# Reviewing nanobody designs against a Poribacteria DUF4878 protein

Target, a DUF4878 domain-containing protein from a Poribacteria bacterium (possibly a single domain of it): MNMKSRYLLLLTLLVFACSNRNSPRAVSEDFIYNYYQRADQAAALLLSHGLAAQKLEDEIVRVSEVREPGQQFDEVPNMTYQPLGTEEDEAHVLFNYQLTIKISDTTTHTRKVVIQTEQINGRWKVVNFDEY

Starting nanobody (VHH), 123 residues: QVKLEESGGGSVQAGGSLRLSCAASGHTLRWYDMGWFRQVPGKEREGVARIEIATSGTWYADSVRDRFTISQDNAKNTVYLQMNSLKLEDTAIYYCTLFYRIGSILLDDDNVWGQGTQVTVSS

The two are predicted to dock like this:
């Protein structure tokens, strides 16, 4: 593979990755996936800015003071989500979701979350999140 | 299925100390809290102490603050309640509990309970 072919391959991969996920809804769904479904705070932090990023950074620090590096966890609760509505103004898009959490075959919980997104330097980011 | 096994209860004179242990098995949960409730016969259960396992964040009832300490050994999936300066009113059945958690969401309406261990403080 010559030098020009390597650049072309790299360029096409970057375009594909960027074109799929830079929207308010895609970012809010990626946040739910990483923070709530996968319990992956670092991946959620990459999607975040402002108060959301501060909350996640504080949580990551507290977790790092307790957990061993490389500690493995197999159980993440089965969770799905459903849109409940969207609120929008000039600067923000607010998404409401219902989370359905299954602890066992017979035990199911519902919770509601609101995820606030904002465009920061051409990229949509989660700037706050809350549960109600 | 998650199981909780308490130990360390017993009888002690007022002013003495006891340490309760609770081992959780049957899970590899990433997020959960563990804690202790106590019950005097004829009264409602009351919360004593709780620890968020992922962060070691703690909470204590006012009646035990500065006398009781909750701690964890994460490698053993075990929490401890160190009870110092015990008083007659600390006599109760002590129950270990586990609460499920999803990120910042505590599922406080669906906890696992231990069998309970008696603590008796005498004068």
């Amino acid at each position: 593979m010559n030098m020009k072919s390597r650049y072309l391959l790299l360029l096409t991969l970057l375009v594909f990755a960027c074109s799929n996920r830079n929207s308010p809804r895609a970012v809010s769904e990626d946040f739910i996936y990483n923070y709530y479904q996968r319990a992956d705070q670092a991946a959620a932090l990459l999607l975040s800015h402002g108060l959301a990023a501060q909350k996640l950074e504080d949580e990551i620090v507290r977790v790092s003071e307790v957990r061993e590096p490389g500690q493995q966890f197999d159980e993440v609760p089965n969770m799905t989500y459903q849109p409940l509505g969207t609120e929008e103004d000039e600067a923000h898009v607010l998404f409401n979701y219902q989370l359905t959490i299954k602890i066992s075959d017979t035990t199911t919980h519902t919770r509601k979350v609101v995820i606030q997104t904002e465009q920061i330097n051409g990229r949509w980011k989660v700037v706050n999140f809350d549960e109600y | 299925q998650v199981k909780l096994e308490e130990s360390g209860g017993g009888s002690v004179q007022a002013g003495g100390s006891l340490r309760l242990s609770c081992a959780a098995s049957g899970h590899t949960l990433r997020w959960y809290d563990m804690g202790w409730f106590r019950q005097v016969p004829g009264k409602e259960r009351e919360g004593v102490a709780r620890i968020e396992i992922a962060t070691s964040g703690t909470w204590y009832a006012d009646s035990v603050r500065d006398r009781f300490t909750i701690s964890q050994d994460n490698a053993k999936n075990t929490v401890y309640l160190q009870m110092n300066s015990l008083k007659l009113e600390d006599t109760a059945i002590y129950y270990c509990t586990l609460f499920y958690r999803i990120g910042s969401i505590l599922l406080d309406d669906d906890n696992v309970w231990g069998q309970g261990t008696q603590v008796t403080v005498s004068s």

The site on the target spanned helices bearing Tyr35, Tyr36, Arg62 and Val63, a loop running through Phe73 to Pro77, and strands bearing Ile101, Ile103, His109, Arg111 and Glu131. In the starting design, the nanobody's CDR1 lay along the loop, CDR2 reached target Arg62, and CDR3 covered the strands and the tyrosines. Numbering is sequential along each chain and follows no antibody scheme.

All structures and binding effects described here were computed, and none were measured. Each mutation was made in the nanobody, on the best design so far, and judged against that design.

## 1. Ile105→Ala

Ile105 in CDR3 rested against target Tyr36, Arg111 and Glu131. With alanine there, predicted affinity fell sharply, and the complex could not be modelled with confidence. A lone methyl group probably left too little nonpolar surface to cover the tyrosine ring and the stems of the charged residues. The starting design remained the best so far.

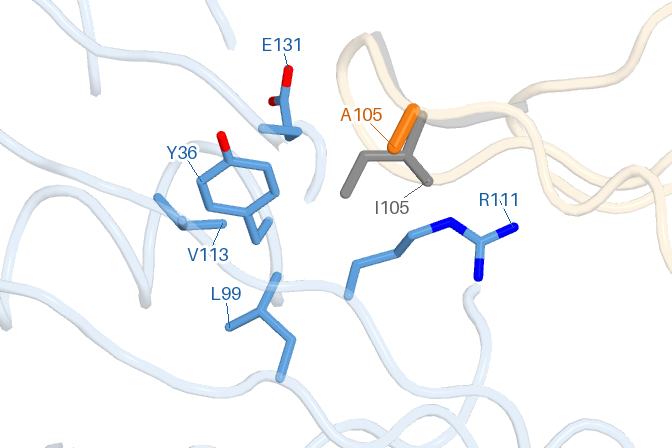
Ile105→Ala near target Tyr36, Arg111 and Glu131, with the old side chain gray, the new one orange and the target's residues blue. Each close-up shows one of several predicted models, with close polar atoms joined by dashes; the description keeps to bonds found in a majority of the models.

## 2. Leu107→Phe

Leu107 in CDR3 lay across the target's strands, touching Ile101, Ile103, His109 and Arg111. Phenylalanine was predicted to weaken binding and was not kept. The ring retained these partners except Ile103, while hydrogen bonds were lost from nanobody Leu29 and Arg30 to target Glu75 and from nanobody Asp109 to target His109. A flat, rigid ring may have fitted less closely than leucine and unsettled other contacts.

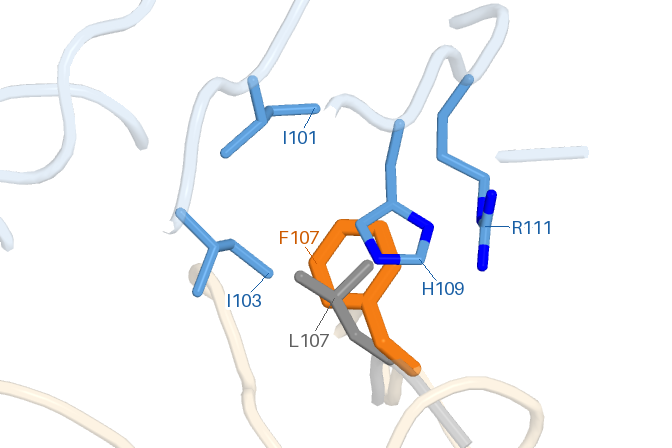
Leu107→Phe beside target Ile101, Ile103, His109 and Arg111.

## 3. Phe99→Arg

Phe99 in CDR3 had no persistent contact with the target. Predicted affinity decreased with arginine, so phenylalanine stayed. Arginine made no lasting contact either, but other interactions shifted: nanobody Leu106 gained a backbone hydrogen bond to target Arg111, while nanobody Thr28 and Arg30 lost backbone bonds to target Glu75. The effect appeared indirect, perhaps because Phe99 helped support the nanobody's loops.

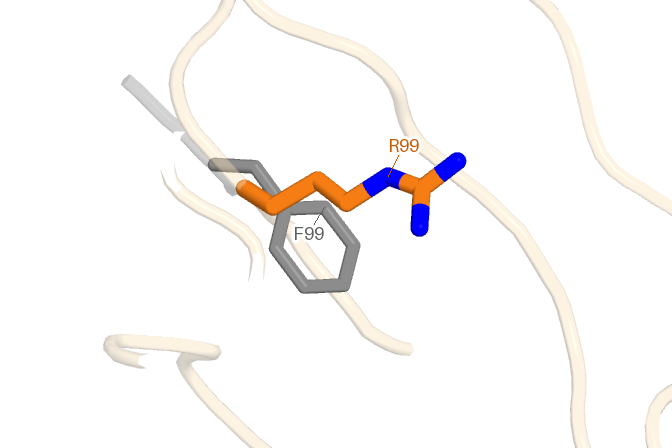
Phe99→Arg, with no target residue near enough to be drawn.

## 4. Leu107→Trp

This design replaced the leucine that contacted target Ile101, Ile103, His109 and Arg111 with tryptophan. The mutation was predicted to weaken binding greatly and was discarded. No reliable binding mode emerged. Since phenylalanine had cost less, the likely explanation was a space suited to leucine that tolerated rings less well as they grew.

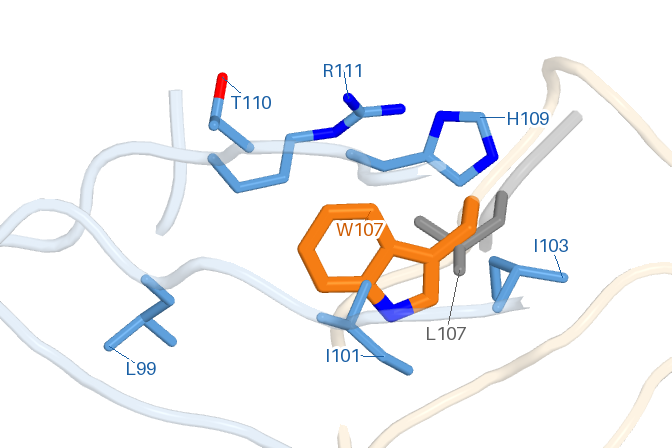
Leu107→Trp among target Leu99, Ile101, Ile103, His109 and Arg111.

## 5. Ser104→Pro

Ser104 in CDR3 formed a backbone hydrogen bond to target Tyr35 and a side-chain hydrogen bond to target Glu131. Predicted affinity fell with proline, and serine was retained. Proline leaned against target Tyr35, Tyr36 and Glu131 but made neither bond. It lacks both a hydroxyl and a backbone NH, and its nonpolar contacts apparently did not make up for the lost polar ones.

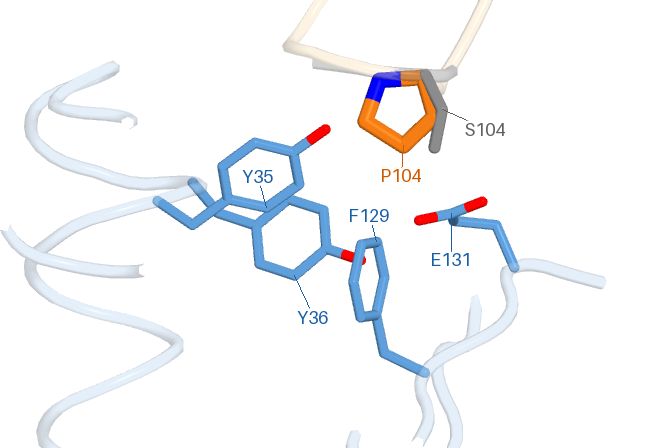
Ser104→Pro next to target Tyr35, Tyr36, Phe129 and Glu131.

## 6. Ile105→Glu

Here glutamate replaced the isoleucine that sat against target Tyr36, Arg111 and Glu131. Predicted affinity decreased steeply, leaving the starting design ahead. The modelled arrangement was too uncertain to give contacts. Although glutamate could in principle pair with target Arg111, it probably placed negative charge near target Glu131 and, like alanine, removed useful hydrophobic bulk.

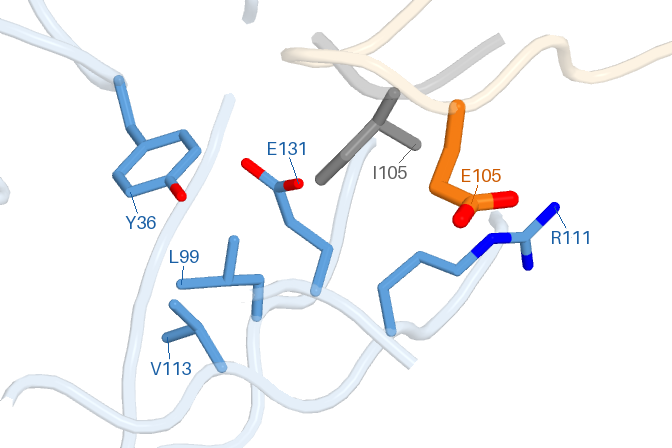
Ile105→Glu with target Tyr36, Leu99, Arg111, Val113 and Glu131.

## 7. Thr55→Met

Thr55 in CDR2 touched only Arg62 on a target helix. Predicted affinity rose with methionine, and this became the best design so far. Methionine reached target Glu59 as well as Arg62, and a salt bridge appeared between nanobody Glu52 and target Arg62. The long, flexible side chain probably lay along the aliphatic parts of these charged residues and may have helped position the arginine for pairing.

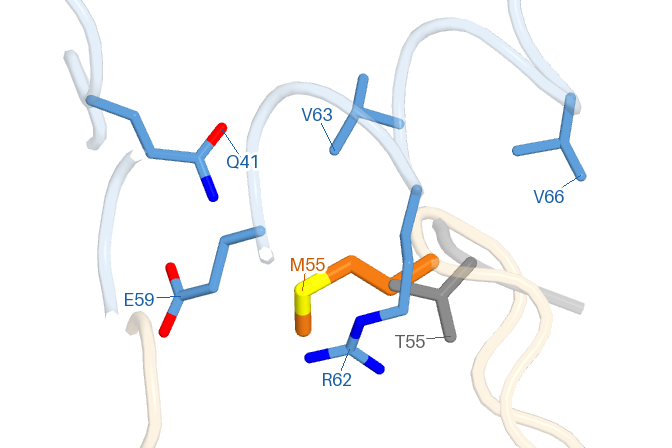
Thr55→Met beside target Glu59, Arg62, Val63 and Val66.

## 8. Ile102→Val

Ile102 in CDR3 nestled among target Tyr36, Pro77 and Ile101. Valine left predicted affinity essentially unchanged, and isoleucine was kept. The shorter side chain touched the same residues, suggesting that a branched hydrophobic group sufficed and that isoleucine's extra carbon added little.

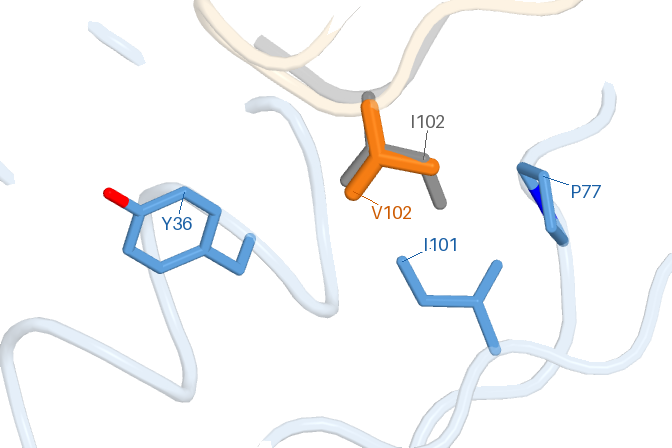
Ile102→Val among target Tyr36, Pro77 and Ile101.

## 9. Ile105→Thr

Threonine, which branches as isoleucine does but is smaller and polar, replaced the residue touching target Tyr36, Arg111 and Glu131. It was predicted to weaken binding and was not carried forward. Of those partners, only Arg111 remained. The nanobody settled differently, its Trp31 hydrogen bonding to the backbone of target Tyr35 and Tyr36 while its Thr28 and Leu29 lost contacts with target Glu75. Together with alanine and glutamate, this suggested that position 105 needed hydrophobic bulk, for which branching was at most a partial substitute.

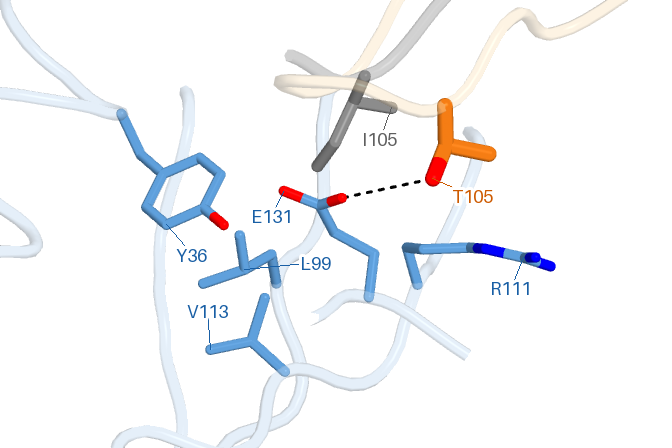
Ile105→Thr near target Tyr36, Arg111, Val113 and Glu131.

## 10. Arg30→Ser

Arg30 in CDR1 touched target Ala39, Phe73 and Val76 and had hydrogen bonds with Ala39, Arg67 and Glu75. Its positive charge also lay close to that of target Arg67. Predicted affinity increased with serine, which joined Met55 in the best design so far.

Serine sat against target Phe73 and Glu75, kept the backbone pairing with Glu75 and added a hydroxyl bond to that residue's backbone. Nanobody Trp31 gained a hydrogen bond to the backbone of target Phe73. Nanobody Thr28 lost its bonds to target Glu75, and Leu29 traded that residue for target Val76 and Pro77. Relief of charge repulsion and a closer fit to the loop could both have contributed.

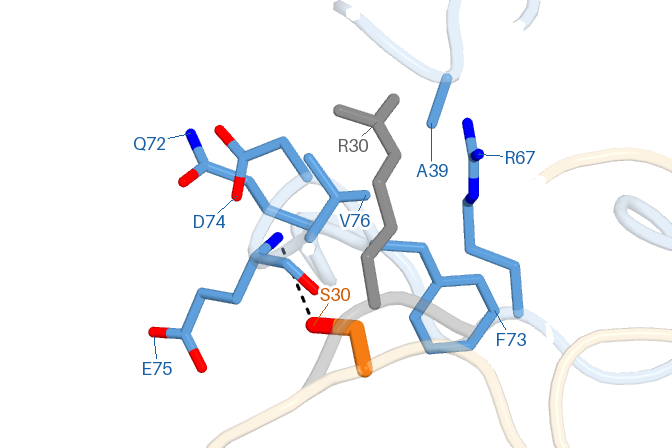
Arg30→Ser with target Ala39, Arg67, Phe73, Glu75 and Val76.

## 11. Ser104→Ile

Isoleucine replaced the serine that hydrogen bonded to target Tyr35 and Glu131. A large fall in predicted affinity followed, and the mutation was dropped. The backbone bond to Tyr35 survived, but the side chain lost Glu131 and instead met target Phe129 and Asp130. Farther away, nanobody Trp31 and Ala54 lost interactions with target Phe73. As with proline, a nonpolar residue served less well than serine, and the added bulk may also have displaced the nanobody.

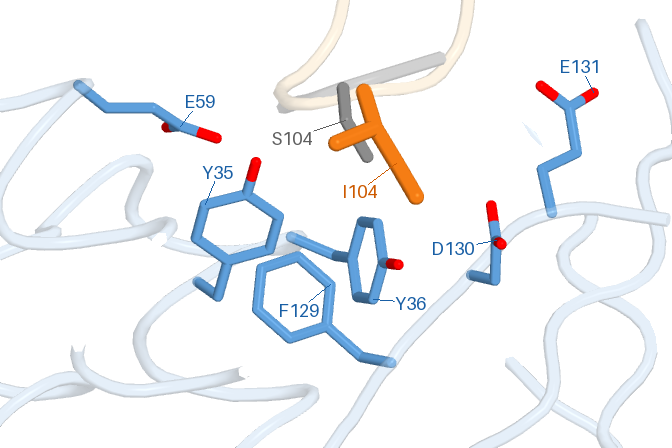
Ser104→Ile beside target Tyr35, Phe129, Asp130 and Glu131.

## 12. Gly103→Lys

Gly103 in CDR3 only grazed target Tyr35. Lysine was predicted to weaken binding substantially, so glycine stayed. The new side chain contacted target Tyr35 and Ala39, but nanobody Trp31 lost Ala39 and its bond to target Phe73, and nanobody Ser30 lost its backbone pairing with target Glu75. Lysine probably crowded the space used by Trp31, although the loop may also have needed glycine's flexibility.

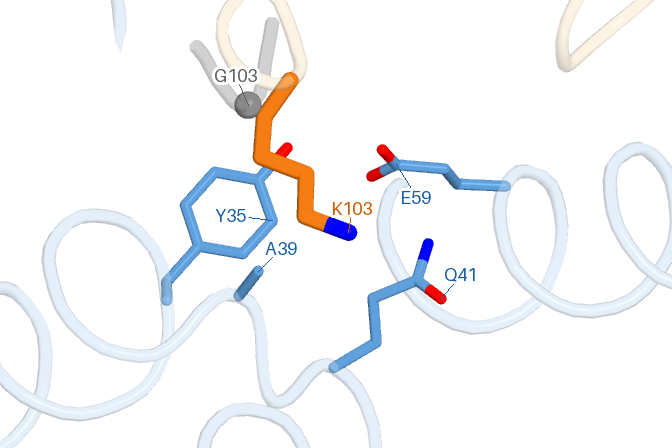
Gly103→Lys near target Tyr35, Ala39, Gln41 and Glu59.

## 13. Leu29→Tyr

Leu29 in CDR1 rested on Val76 and Pro77 of the target loop. Tyrosine was predicted to strengthen binding and was added to the best design so far. It kept those contacts, extended to target Glu75 and Ile103, and hydrogen bonded to the backbone of target Ile103. The ring probably covered more of the loop, while its hydroxyl reached a strand that leucine could not.

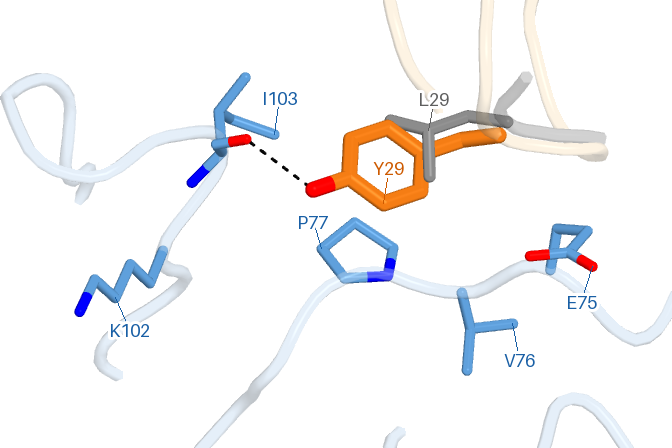
Leu29→Tyr with target Glu75, Val76, Pro77, Lys102 and Ile103.

## 14. Trp31→Asn

Trp31 in CDR1 contacted target Ala39, Val63 and Phe73 and hydrogen bonded to the backbone of Phe73. With asparagine, predicted affinity decreased, and tryptophan was retained. Asparagine found no lasting partner. Nanobody Tyr29 also lost its bond to target Ile103, and nanobody Ser30 lost target Phe73 and its backbone pairing with Glu75. The large indole seemed both to fill a hydrophobic patch and to steady its neighbours.

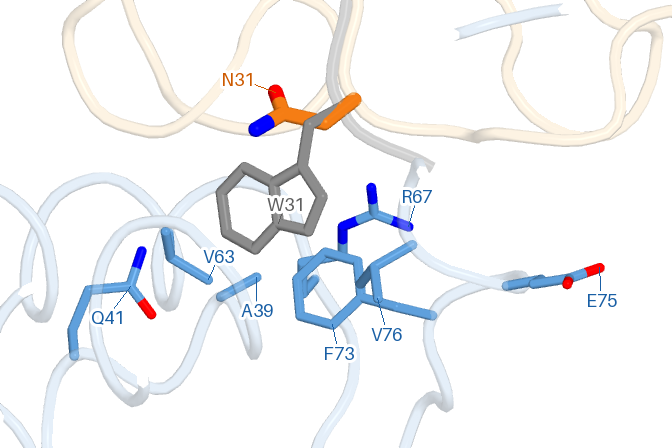
Trp31→Asn among target Ala39, Gln41, Val63, Arg67 and Phe73.

## 15. Ile102→Val

This mutation was repeated in the design carrying Tyr29, Ser30 and Met55, where Ile102 still touched target Tyr36, Pro77 and Ile101. Predicted affinity held about level, and isoleucine stayed. Valine again preserved the contacts, so this tolerance apparently did not depend on the changes in CDR1.

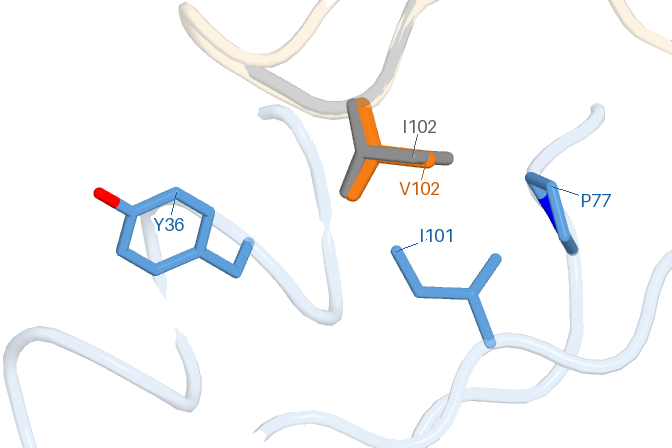
Ile102→Val alongside target Tyr36, Pro77 and Ile101.

## 16. Met55→Leu

Met55 in CDR2 by now lay against target Glu59, Arg62 and Val63. Predicted affinity fell with leucine, which was not adopted. Leucine kept Glu59 and had a backbone hydrogen bond to Arg62, but no longer nestled against Arg62 or Val63. Nanobody Ser56 lost its backbone pairing with target Arg62 and its close fit against Glu65. Since both threonine and leucine trailed methionine, reach and an unbranched chain probably mattered beyond hydrophobicity alone.

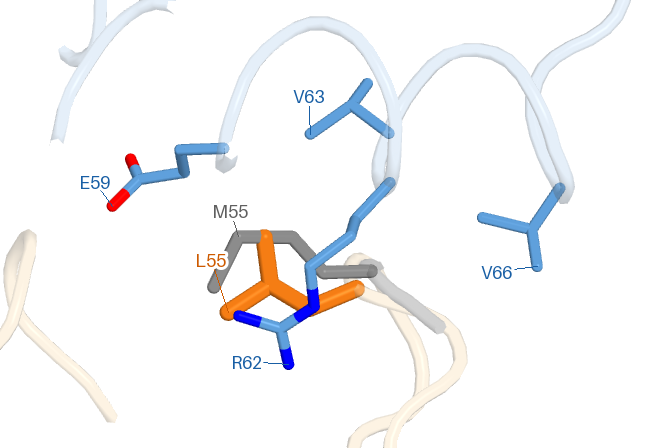
Met55→Leu beside target Glu59, Arg62, Val63 and Val66.

## The best design and what the target wants

The best design overall carried Leu29→Tyr/Arg30→Ser/Thr55→Met. Its predicted affinity rose far above that of the start, and its interface was modelled with confidence.

Final sequence: QVKLEESGGGSVQAGGSLRLSCAASGHTYSWYDMGWFRQVPGKEREGVARIEIAMSGTWYADSVRDRFTISQDNAKNTVYLQMNSLKLEDTAIYYCTLFYRIGSILLDDDNVWGQGTQVTVSS

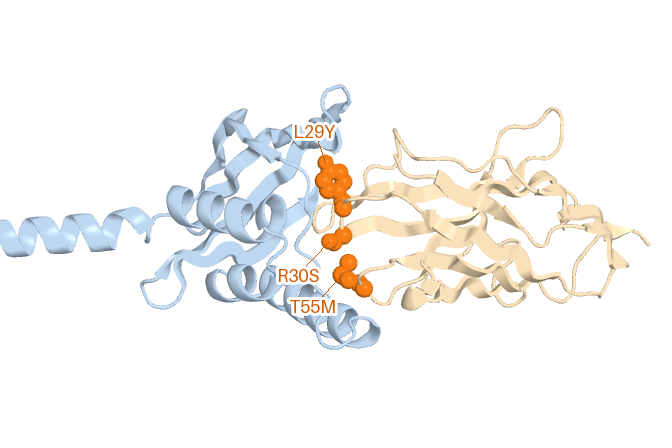
The whole final complex, with the target pale blue, the nanobody pale orange and the side chains that differ from the start as orange spheres.

In CDR3, the predictions favored the existing aliphatic residues: Ile105 against target Tyr36, Arg111 and Glu131, Leu107 across the target strands, and either isoleucine or valine at 102. They also favored glycine at 103 and a small polar serine at 104, although that serine's bond to target Glu131 was absent from the final model.

In CDR1, they favored tyrosine at 29 to link the target's loop and strand, a small, uncharged hydrogen-bonding residue at 30 beside target Glu75, and a large aromatic at 31 against target Ala39, Val63 and Phe73. In CDR2, they favored a long, flexible hydrophobic chain at 55 along the target helix. Nanobody Glu52 and Asp109 formed modelled salt bridges with target Arg62 and Arg111, respectively, but neither was varied.

The predictions argued against smaller or polar residues at nanobody position 105, rings at 107, larger side chains at 103 and 104, and arginine at 99 or 30. New contacts alone were a poor guide: the favored designs matched each side chain's size and chemistry to its patch while keeping CDR1 seated on the target loop.